# Side-chain swaps in a minibinder against chorismate mutase

The target is a bacterial chorismate mutase, an enzyme that converts chorismate to prephenate.

Target sequence: MEITMKEVREEIDLIDKEIVLLLSQRQKCIEKAAFVKKRKSLVVDNKRIDEVISKVSNFGVDCGLSSEISVPLWTTLINLSIEHEFKEIDKLKEKA

The binder is a 91-residue minibinder with this starting sequence: GLAEKSAKIKALANKFAEELQKKINSSSGLEKTKLKKYLDFTKAALEEFSSVPADESDDSKEAFDDFANFLATEMKNSLGDLLLDELKAIQ

Here is the predicted structure of the unmutated complex.
Amino acid sequence: MEITMKEVREEIDLIDKEIVLLLSQRQKCIEKAAFVKKRKSLVVDNKRIDEVISKVSNFGVDCGLSSEISVPLWTTLINLSIEHEFKEIDKLKEKA
Amino acid sequence: GLAEKSAKIKALANKFAEELQKKINSSSGLEKTKLKKYLDFTKAALEEFSSVPADESDDSKEAFDDFANFLATEMKNSLGDLLLDELKAIQ
């Protein structure tokens, strides 16, 4: 039985949809964090950042996901999330 | 008092941003990208802190402590111990 690129792409498309849904949920958590923290000085927590990357990398290896993918991906995601959190804090201050 | 400390820590944060920019200019690749993020985050936090009153209220003291802790962490992760003694002297 041969696998076609059409079948592979369809499989990837379904997986990407689930990833986007989970990232949307993660973004809502970032917005909750902005509400709790209230200050940009509290957003960047380098100890927590290191913990998250380590947890994701370790779990990724257990699941067969290369750390060459997971580490730079989560590094980028965290930095973009920090920028999003800053914007959310600005919005909260405009309504105060 | 807090007004003097706030003025000093803002000046130190600007000095940190300047030193960080120097290191960025001599860096390349992933290190340069990482240092640019530290600079961006520092500028954002400094701008916010600069809008906080320097009165002796609990909120102002808490904002100062939060900013000082943030700045210490950013310094350690980017420039090492270069400016940490100056930061400790303000606190």

The target's site combines a stretch of loop and helix from Lys38 to Asn46 with a helical face from Pro72 to Lys93. The binder meets it with helices 2 and 3.

All structures and effects here come from comparing computed models, and none is measured. Each mutant is built on the incumbent, the best design so far, and judged against it.

## 1. E48Q + D66P

Is the binder predicted to become less sticky with E48Q + D66P?

Result: Yes, far less sticky. Binder Glu48, on helix 2, forms a salt bridge with target Lys93 and a hydrogen bond to the target's Lys40 backbone. Binder Asp66, on helix 3, pairs with target Arg39. The mutant cannot be placed reliably, plausibly because both charges vanish and proline disrupts a helix.

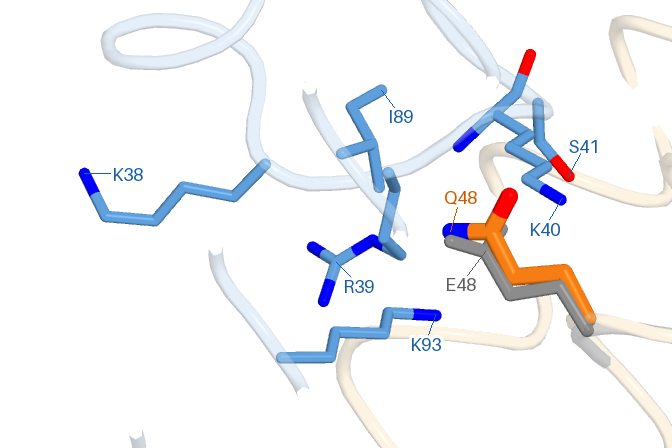
E48Q laid onto the earlier design's pose, with the old side chain gray, the new one orange and target residues, including Lys40 and Lys93, blue. The close-ups each come from a single predicted structure, whose polar contacts are dashed; some don't hold up in repeat predictions, and the text doesn't count them.

## 2. F67H

True or false: F67H strengthens predicted binding.

Result: False; it gets far weaker. Binder Phe67, on helix 3, only grazes target Ser41, so its contacts do not explain why the mutant lacks a dependable fit. Perhaps the hydrophobic ring supports the binder's own fold.

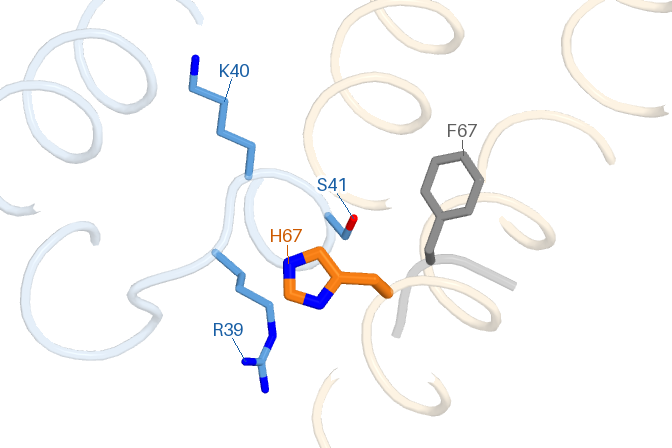
F67H laid onto the earlier design's pose, near target Arg39, Lys40 and Ser41.

## 3. Y38P + D66K

Is Y38P + D66K expected to bind less well than the incumbent?

Result: Yes, far less well, and no convincing complex emerges. Binder Tyr38 merely brushes target Asn46, but proline may distort helix 2. Binder Lys66 also puts a positive charge where aspartate pairs with target Arg39. Either swap could be responsible.

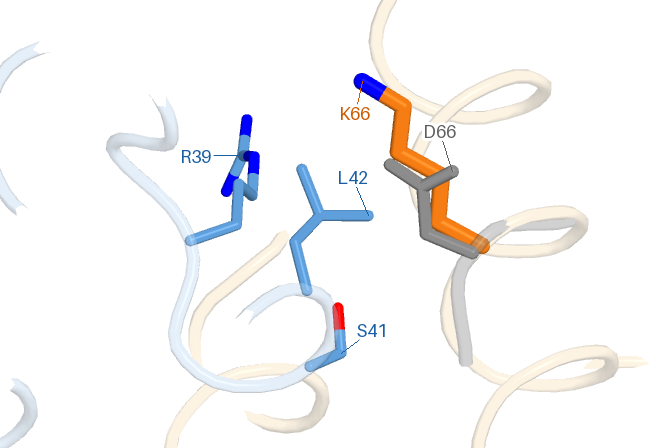
D66K beside target Arg39, Ser41 and Leu42.

## 4. Y38H + A45T

Would Y38H + A45T be worth keeping?

Result: Yes, predicted binding improves, and this becomes the incumbent. On helix 2, binder Ala45 hardly reaches target Lys40 and Ser41, whereas the larger threonine rests against Ser41, perhaps filling a gap. Binder His38 skims target Asn46 as tyrosine does, while binder Thr73 stops packing there. Neither swap is tested alone, so the credit stays with the pair.

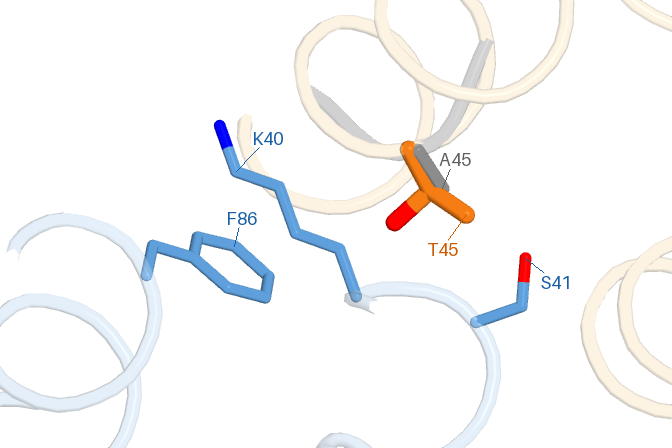
A45T beside target Lys40, Ser41 and Phe86.

## 5. K37L

Does K37L make the modelled binder less sticky?

Result: Yes, much less. Binder Lys37, on helix 2, lies against target Asn79, while leucine scarcely reaches that residue or target Glu83. A short, branched hydrocarbon may suit this polar patch poorly. Gains elsewhere, including a hydrogen bond from binder His38 to target Asn79, do not compensate.

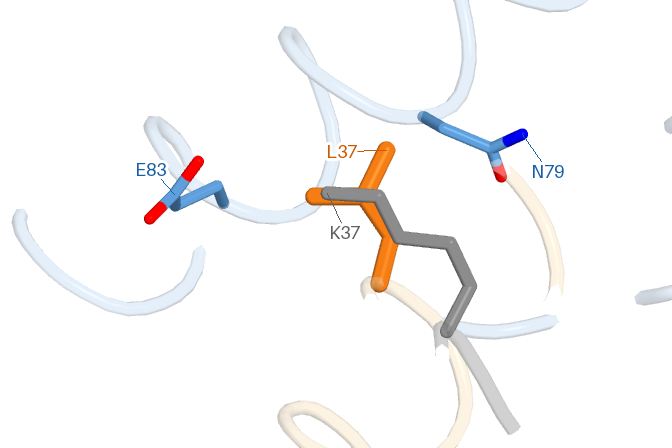
K37L beside target Asn79 and Glu83.

## 6. K37Y + D40K

True or false: K37Y + D40K strengthens computed binding.

Result: True, it improves, and both swaps carry forward. Binder Tyr37 preserves the contact with target Asn79. One turn along helix 2, binder Asp40 sits near the similarly negative target Glu83, and its replacement lysine forms a salt bridge there. Turning repulsion into attraction is a likely contributor, although the tyrosine may also help.

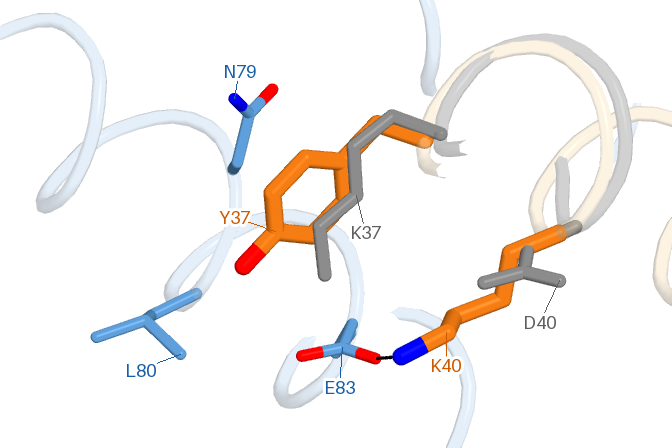
K37Y + D40K beside target Asn79, Leu80 and Glu83.

## 7. Y37F + F41Y

Is Y37F + F41Y predicted to bind less well than the incumbent?

Result: Yes, less well. Binder Phe37 extends its contacts from target Asn79 to Leu80 and Glu83. Binder Tyr41 keeps phenylalanine's place among target Val44, Asn79, Ile82 and Phe86, adding a hydrogen bond to Asn79. These gains do not explain the decline. A hydroxyl may be costly in that largely hydrophobic pocket, and binder Thr73 also loses its hydrogen bond to target Asn46.

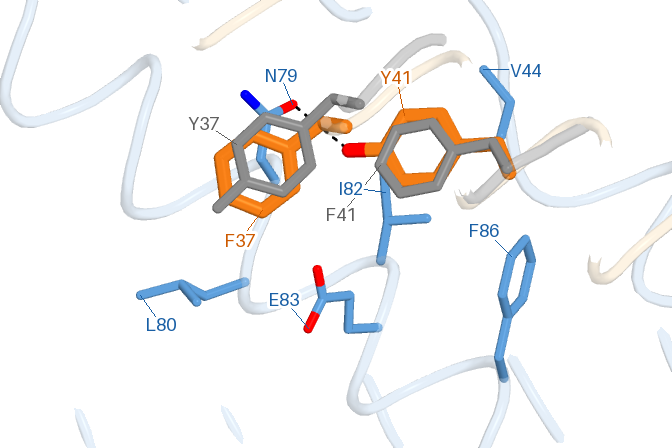
Y37F + F41Y among target Val44, Asn79, Ile82, Glu83 and Phe86.

## 8. K34N + T73D

If adopted, would K34N + T73D earn its place?

Result: Yes, modelled binding improves, making this the incumbent. On helix 3, binder Thr73 already hydrogen-bonds to target Asn46, but aspartate nestles against it and bonds to both side chain and backbone. That may outweigh repulsion from nearby target Asp45. On helix 2, binder Asn34 lightly touches target Thr75, where lysine has no steady contact, so it could contribute too.

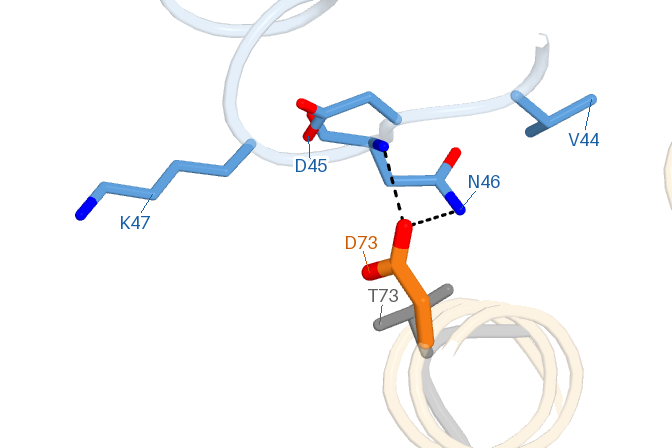
T73D beside target Val44, Asp45, Asn46 and Lys47.

## 9. N34E + E48V

With N34E + E48V, is the binder expected to be less sticky?

Result: Yes, by a wide margin, and its placement becomes uncertain. Binder Asn34 has only a faint contact with target Thr75 to lose. The likelier cause is binder Val48, which cannot reproduce glutamate's bonds to target Lys40 and Lys93, though the effects are not separated.

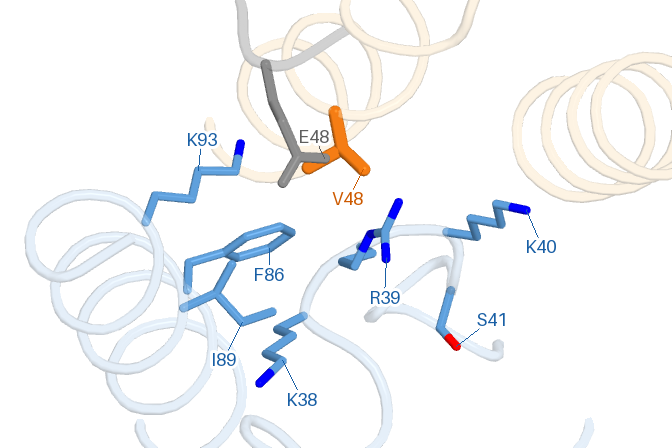
E48V near target Arg39, Lys40 and Lys93.

## 10. T45L + E48S

True or false: T45L + E48S tightens modelled binding.

Result: False; it weakens greatly, leaving no trustworthy complex. Serine lacks the reach and charge with which binder Glu48 engages target Lys93. Leucine may also crowd the spot where binder Thr45 meets target Ser41.

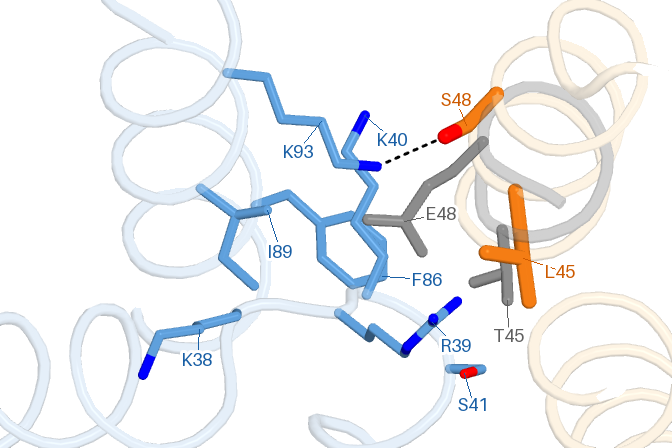
T45L + E48S near target Lys40, Ser41 and Lys93.

## 11. F70L + N77Y

Does F70L + N77Y bind less well than the incumbent in the prediction?

Result: No, about as well, and the incumbent stays. On helix 3, binder Leu70 retains phenylalanine's contacts with target Ser41 and Val44, and binder Tyr77 leans on target Asn46 as asparagine does. Preserved packing may explain the tolerance.

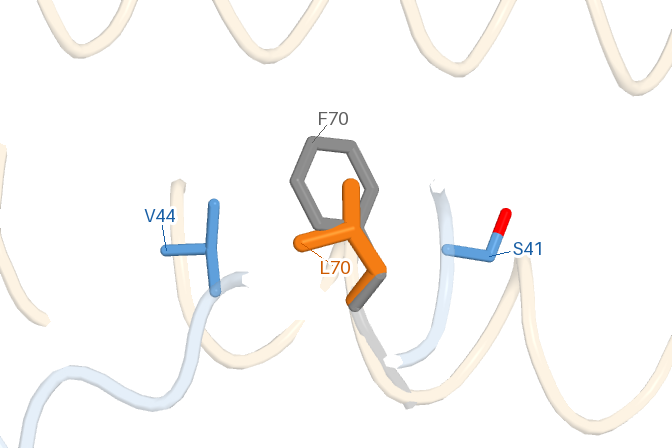
F70L beside target Ser41 and Val44.

## 12. D66M + D73I

Would D66M + D73I be worth adopting?

Result: No, predicted binding declines sharply, with no reliable docking. These hydrophobic side chains can replace neither the salt bridge from binder Asp66 to target Arg39 nor the hydrogen bonds from binder Asp73 to target Asn46. Both losses may matter.

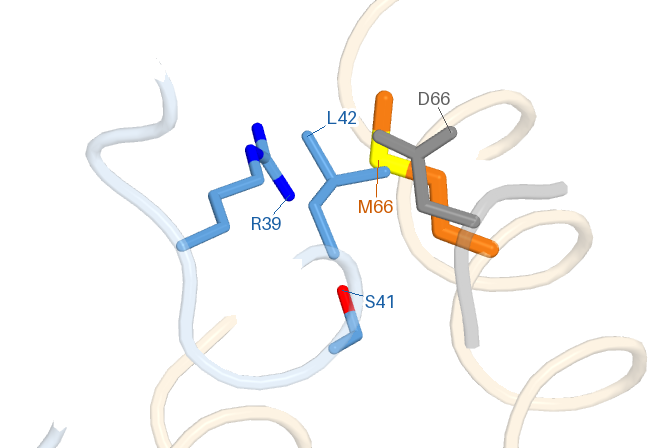
D66M beside target Arg39, Ser41 and Leu42.

## 13. N77T

Does N77T reduce the binder's predicted stickiness?

Result: No, it raises it, and this mutant becomes the incumbent. Binder Thr77 keeps asparagine's packing against target Asn46 and adds a hydrogen bond, suggesting a well-placed hydroxyl. Helix 2 gains too: binder Leu30 meets target Pro72, while binder Asn34 settles against target Thr75 and hydrogen-bonds to target Asn79.

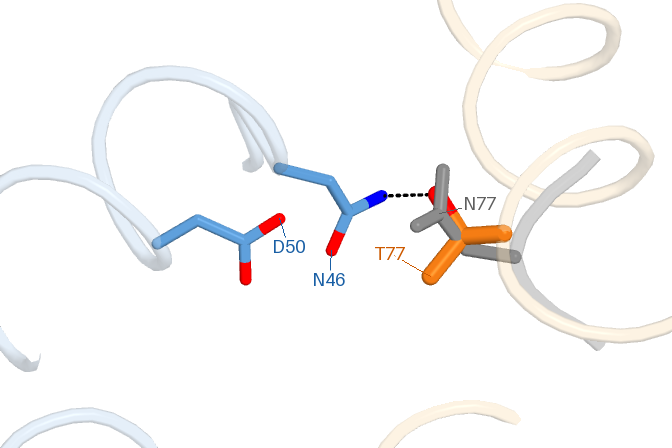
N77T beside target Asn46 and Asp50.

## 14. A44E + E48W

True or false: A44E + E48W is expected to strengthen binding.

Result: False; predicted binding is far weaker. Like alanine, binder Glu44 contacts target Phe86. It gains a salt bridge to target Lys40 but approaches the negative target Asp90. Binder Trp48 lies along target Arg39, Lys40 and Ser41, yet loses glutamate's backbone hydrogen bond and its bridge to target Lys93. Bulk seems a poor substitute for those polar links.

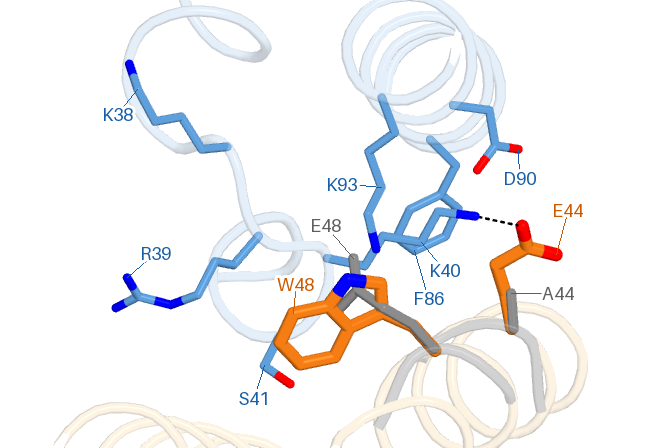
A44E + E48W near target Lys40, Phe86, Asp90 and Lys93.

## 15. H38Q

Is H38Q computed to bind less well than the incumbent?

Result: Yes, less well. Binder His38 skirts target Val44, Asn46 and Asn79, whereas glutamine holds no lasting contact. Binder Leu30 and Asn34 also lose their packing against target Pro72 and Thr75, so histidine may help seat this part of helix 2.

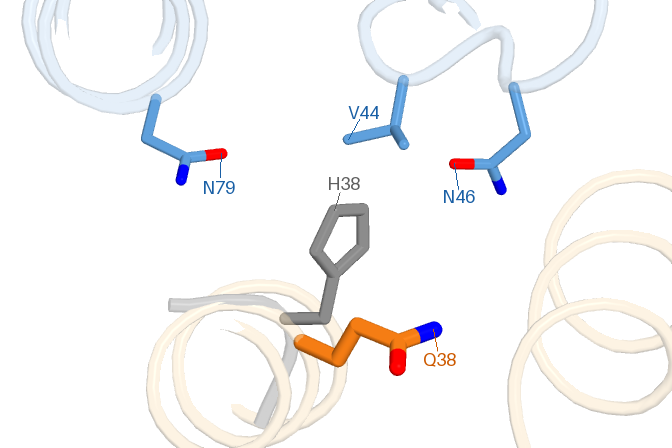
H38Q near target Val44, Asn46 and Asn79.

## 16. A63M + F67W

Is A63M + F67W worth keeping for binding?

Result: No, modelled binding declines. On helix 3, binder Met63 and Trp67 turn glancing contacts with target Arg39 and Ser41 into close packing. However, binder Asp66 and Thr45 stop packing against those same residues, suggesting that the larger side chains displace useful neighbours.

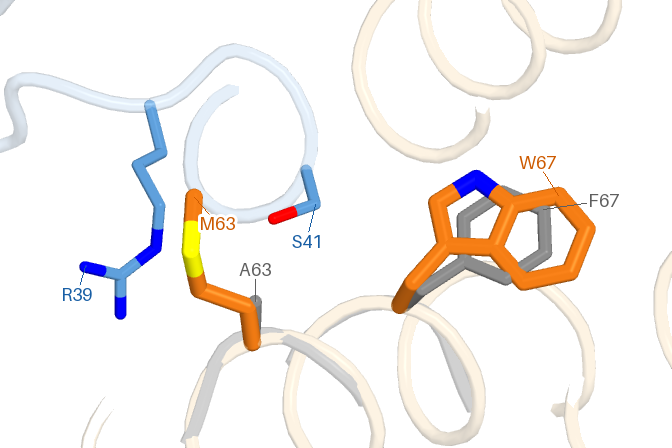
A63M + F67W beside target Arg39 and Ser41.

## 17. F41V + D66R

Is F41V + D66R predicted to be less sticky?

Result: Yes, far less, with no credible bound arrangement. Valine is probably too small to fill binder Phe41's place among target Val44, Asn79, Ile82 and Phe86. Binder Arg66 would also face target Arg39 with a like charge in place of a salt bridge.

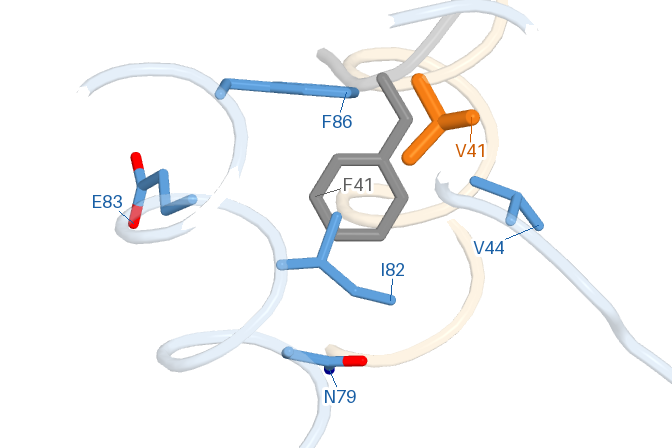
F41V among target Val44, Asn79, Ile82 and Phe86.

## 18. Y37K + E62K

True or false: Y37K + E62K improves predicted binding.

Result: False; it gets weaker. Binder Lys37 keeps tyrosine's contact with target Asn79 but not with target Glu83. On helix 3, binder Glu62 only brushes target Arg39, and lysine brings a potentially repulsive charge there. Binder Leu30 and Asn34 lose contacts as well, and neither swap can be singled out.

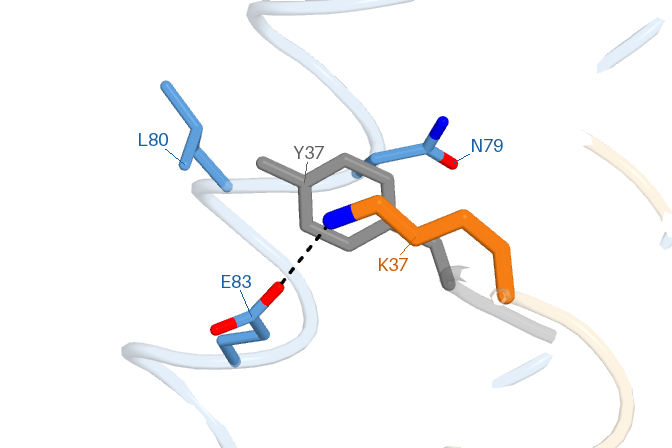
Y37K beside target Asn79, Leu80 and Glu83.

## The best design and what the target wants

Mutant 13 is the best overall, with far better predicted binding than the start and a confidently modelled interface. It carries K34N + K37Y + Y38H + D40K + A45T + T73D + N77T.

Final sequence: GLAEKSAKIKALANKFAEELQKKINSSSGLEKTNLKYHLKFTKATLEEFSSVPADESDDSKEAFDDFANFLADEMKTSLGDLLLDELKAIQ

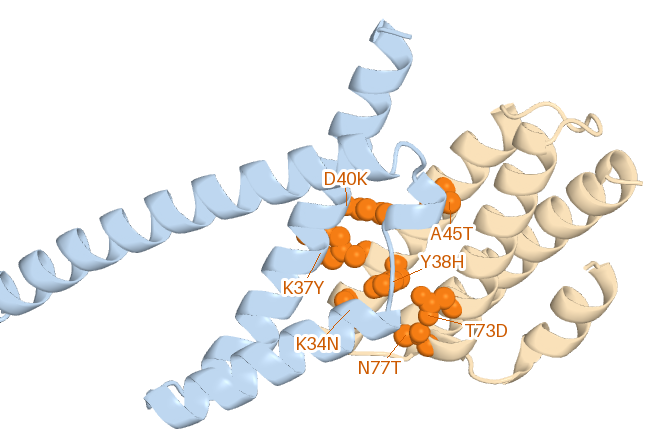
The whole final complex, with the target pale blue, the binder pale orange and side chains that differ from the start as orange spheres.

The predictions favor complementary charges: binder Glu48 facing target Lys93, binder Asp59 and Asp66 facing target Arg39, and binder Lys40 facing target Glu83. Every mutant that replaces Glu48 or Asp66 fares far worse, although each also carries another swap.

For packing, they favor binder Phe41 among target Val44, Ile82 and Phe86, binder Tyr37 across target Asn79 and Glu83, and the compact binder Thr45 against target Ser41. Binder position 70 appears to accept phenylalanine or leucine. Hydrogen-bonding side chains suit the target's asparagines, with binder Asp73, Glu74 and Thr77 around Asn46 and binder Asn34 beside Asn79.

The predictions also favor keeping binder His38 and Phe67 despite their light contacts. They argue against leucine at binder position 37 and, on the evidence of paired swaps, against proline in the interface helices, positive charge near target Arg39 and extra bulk at binder positions 63 and 67.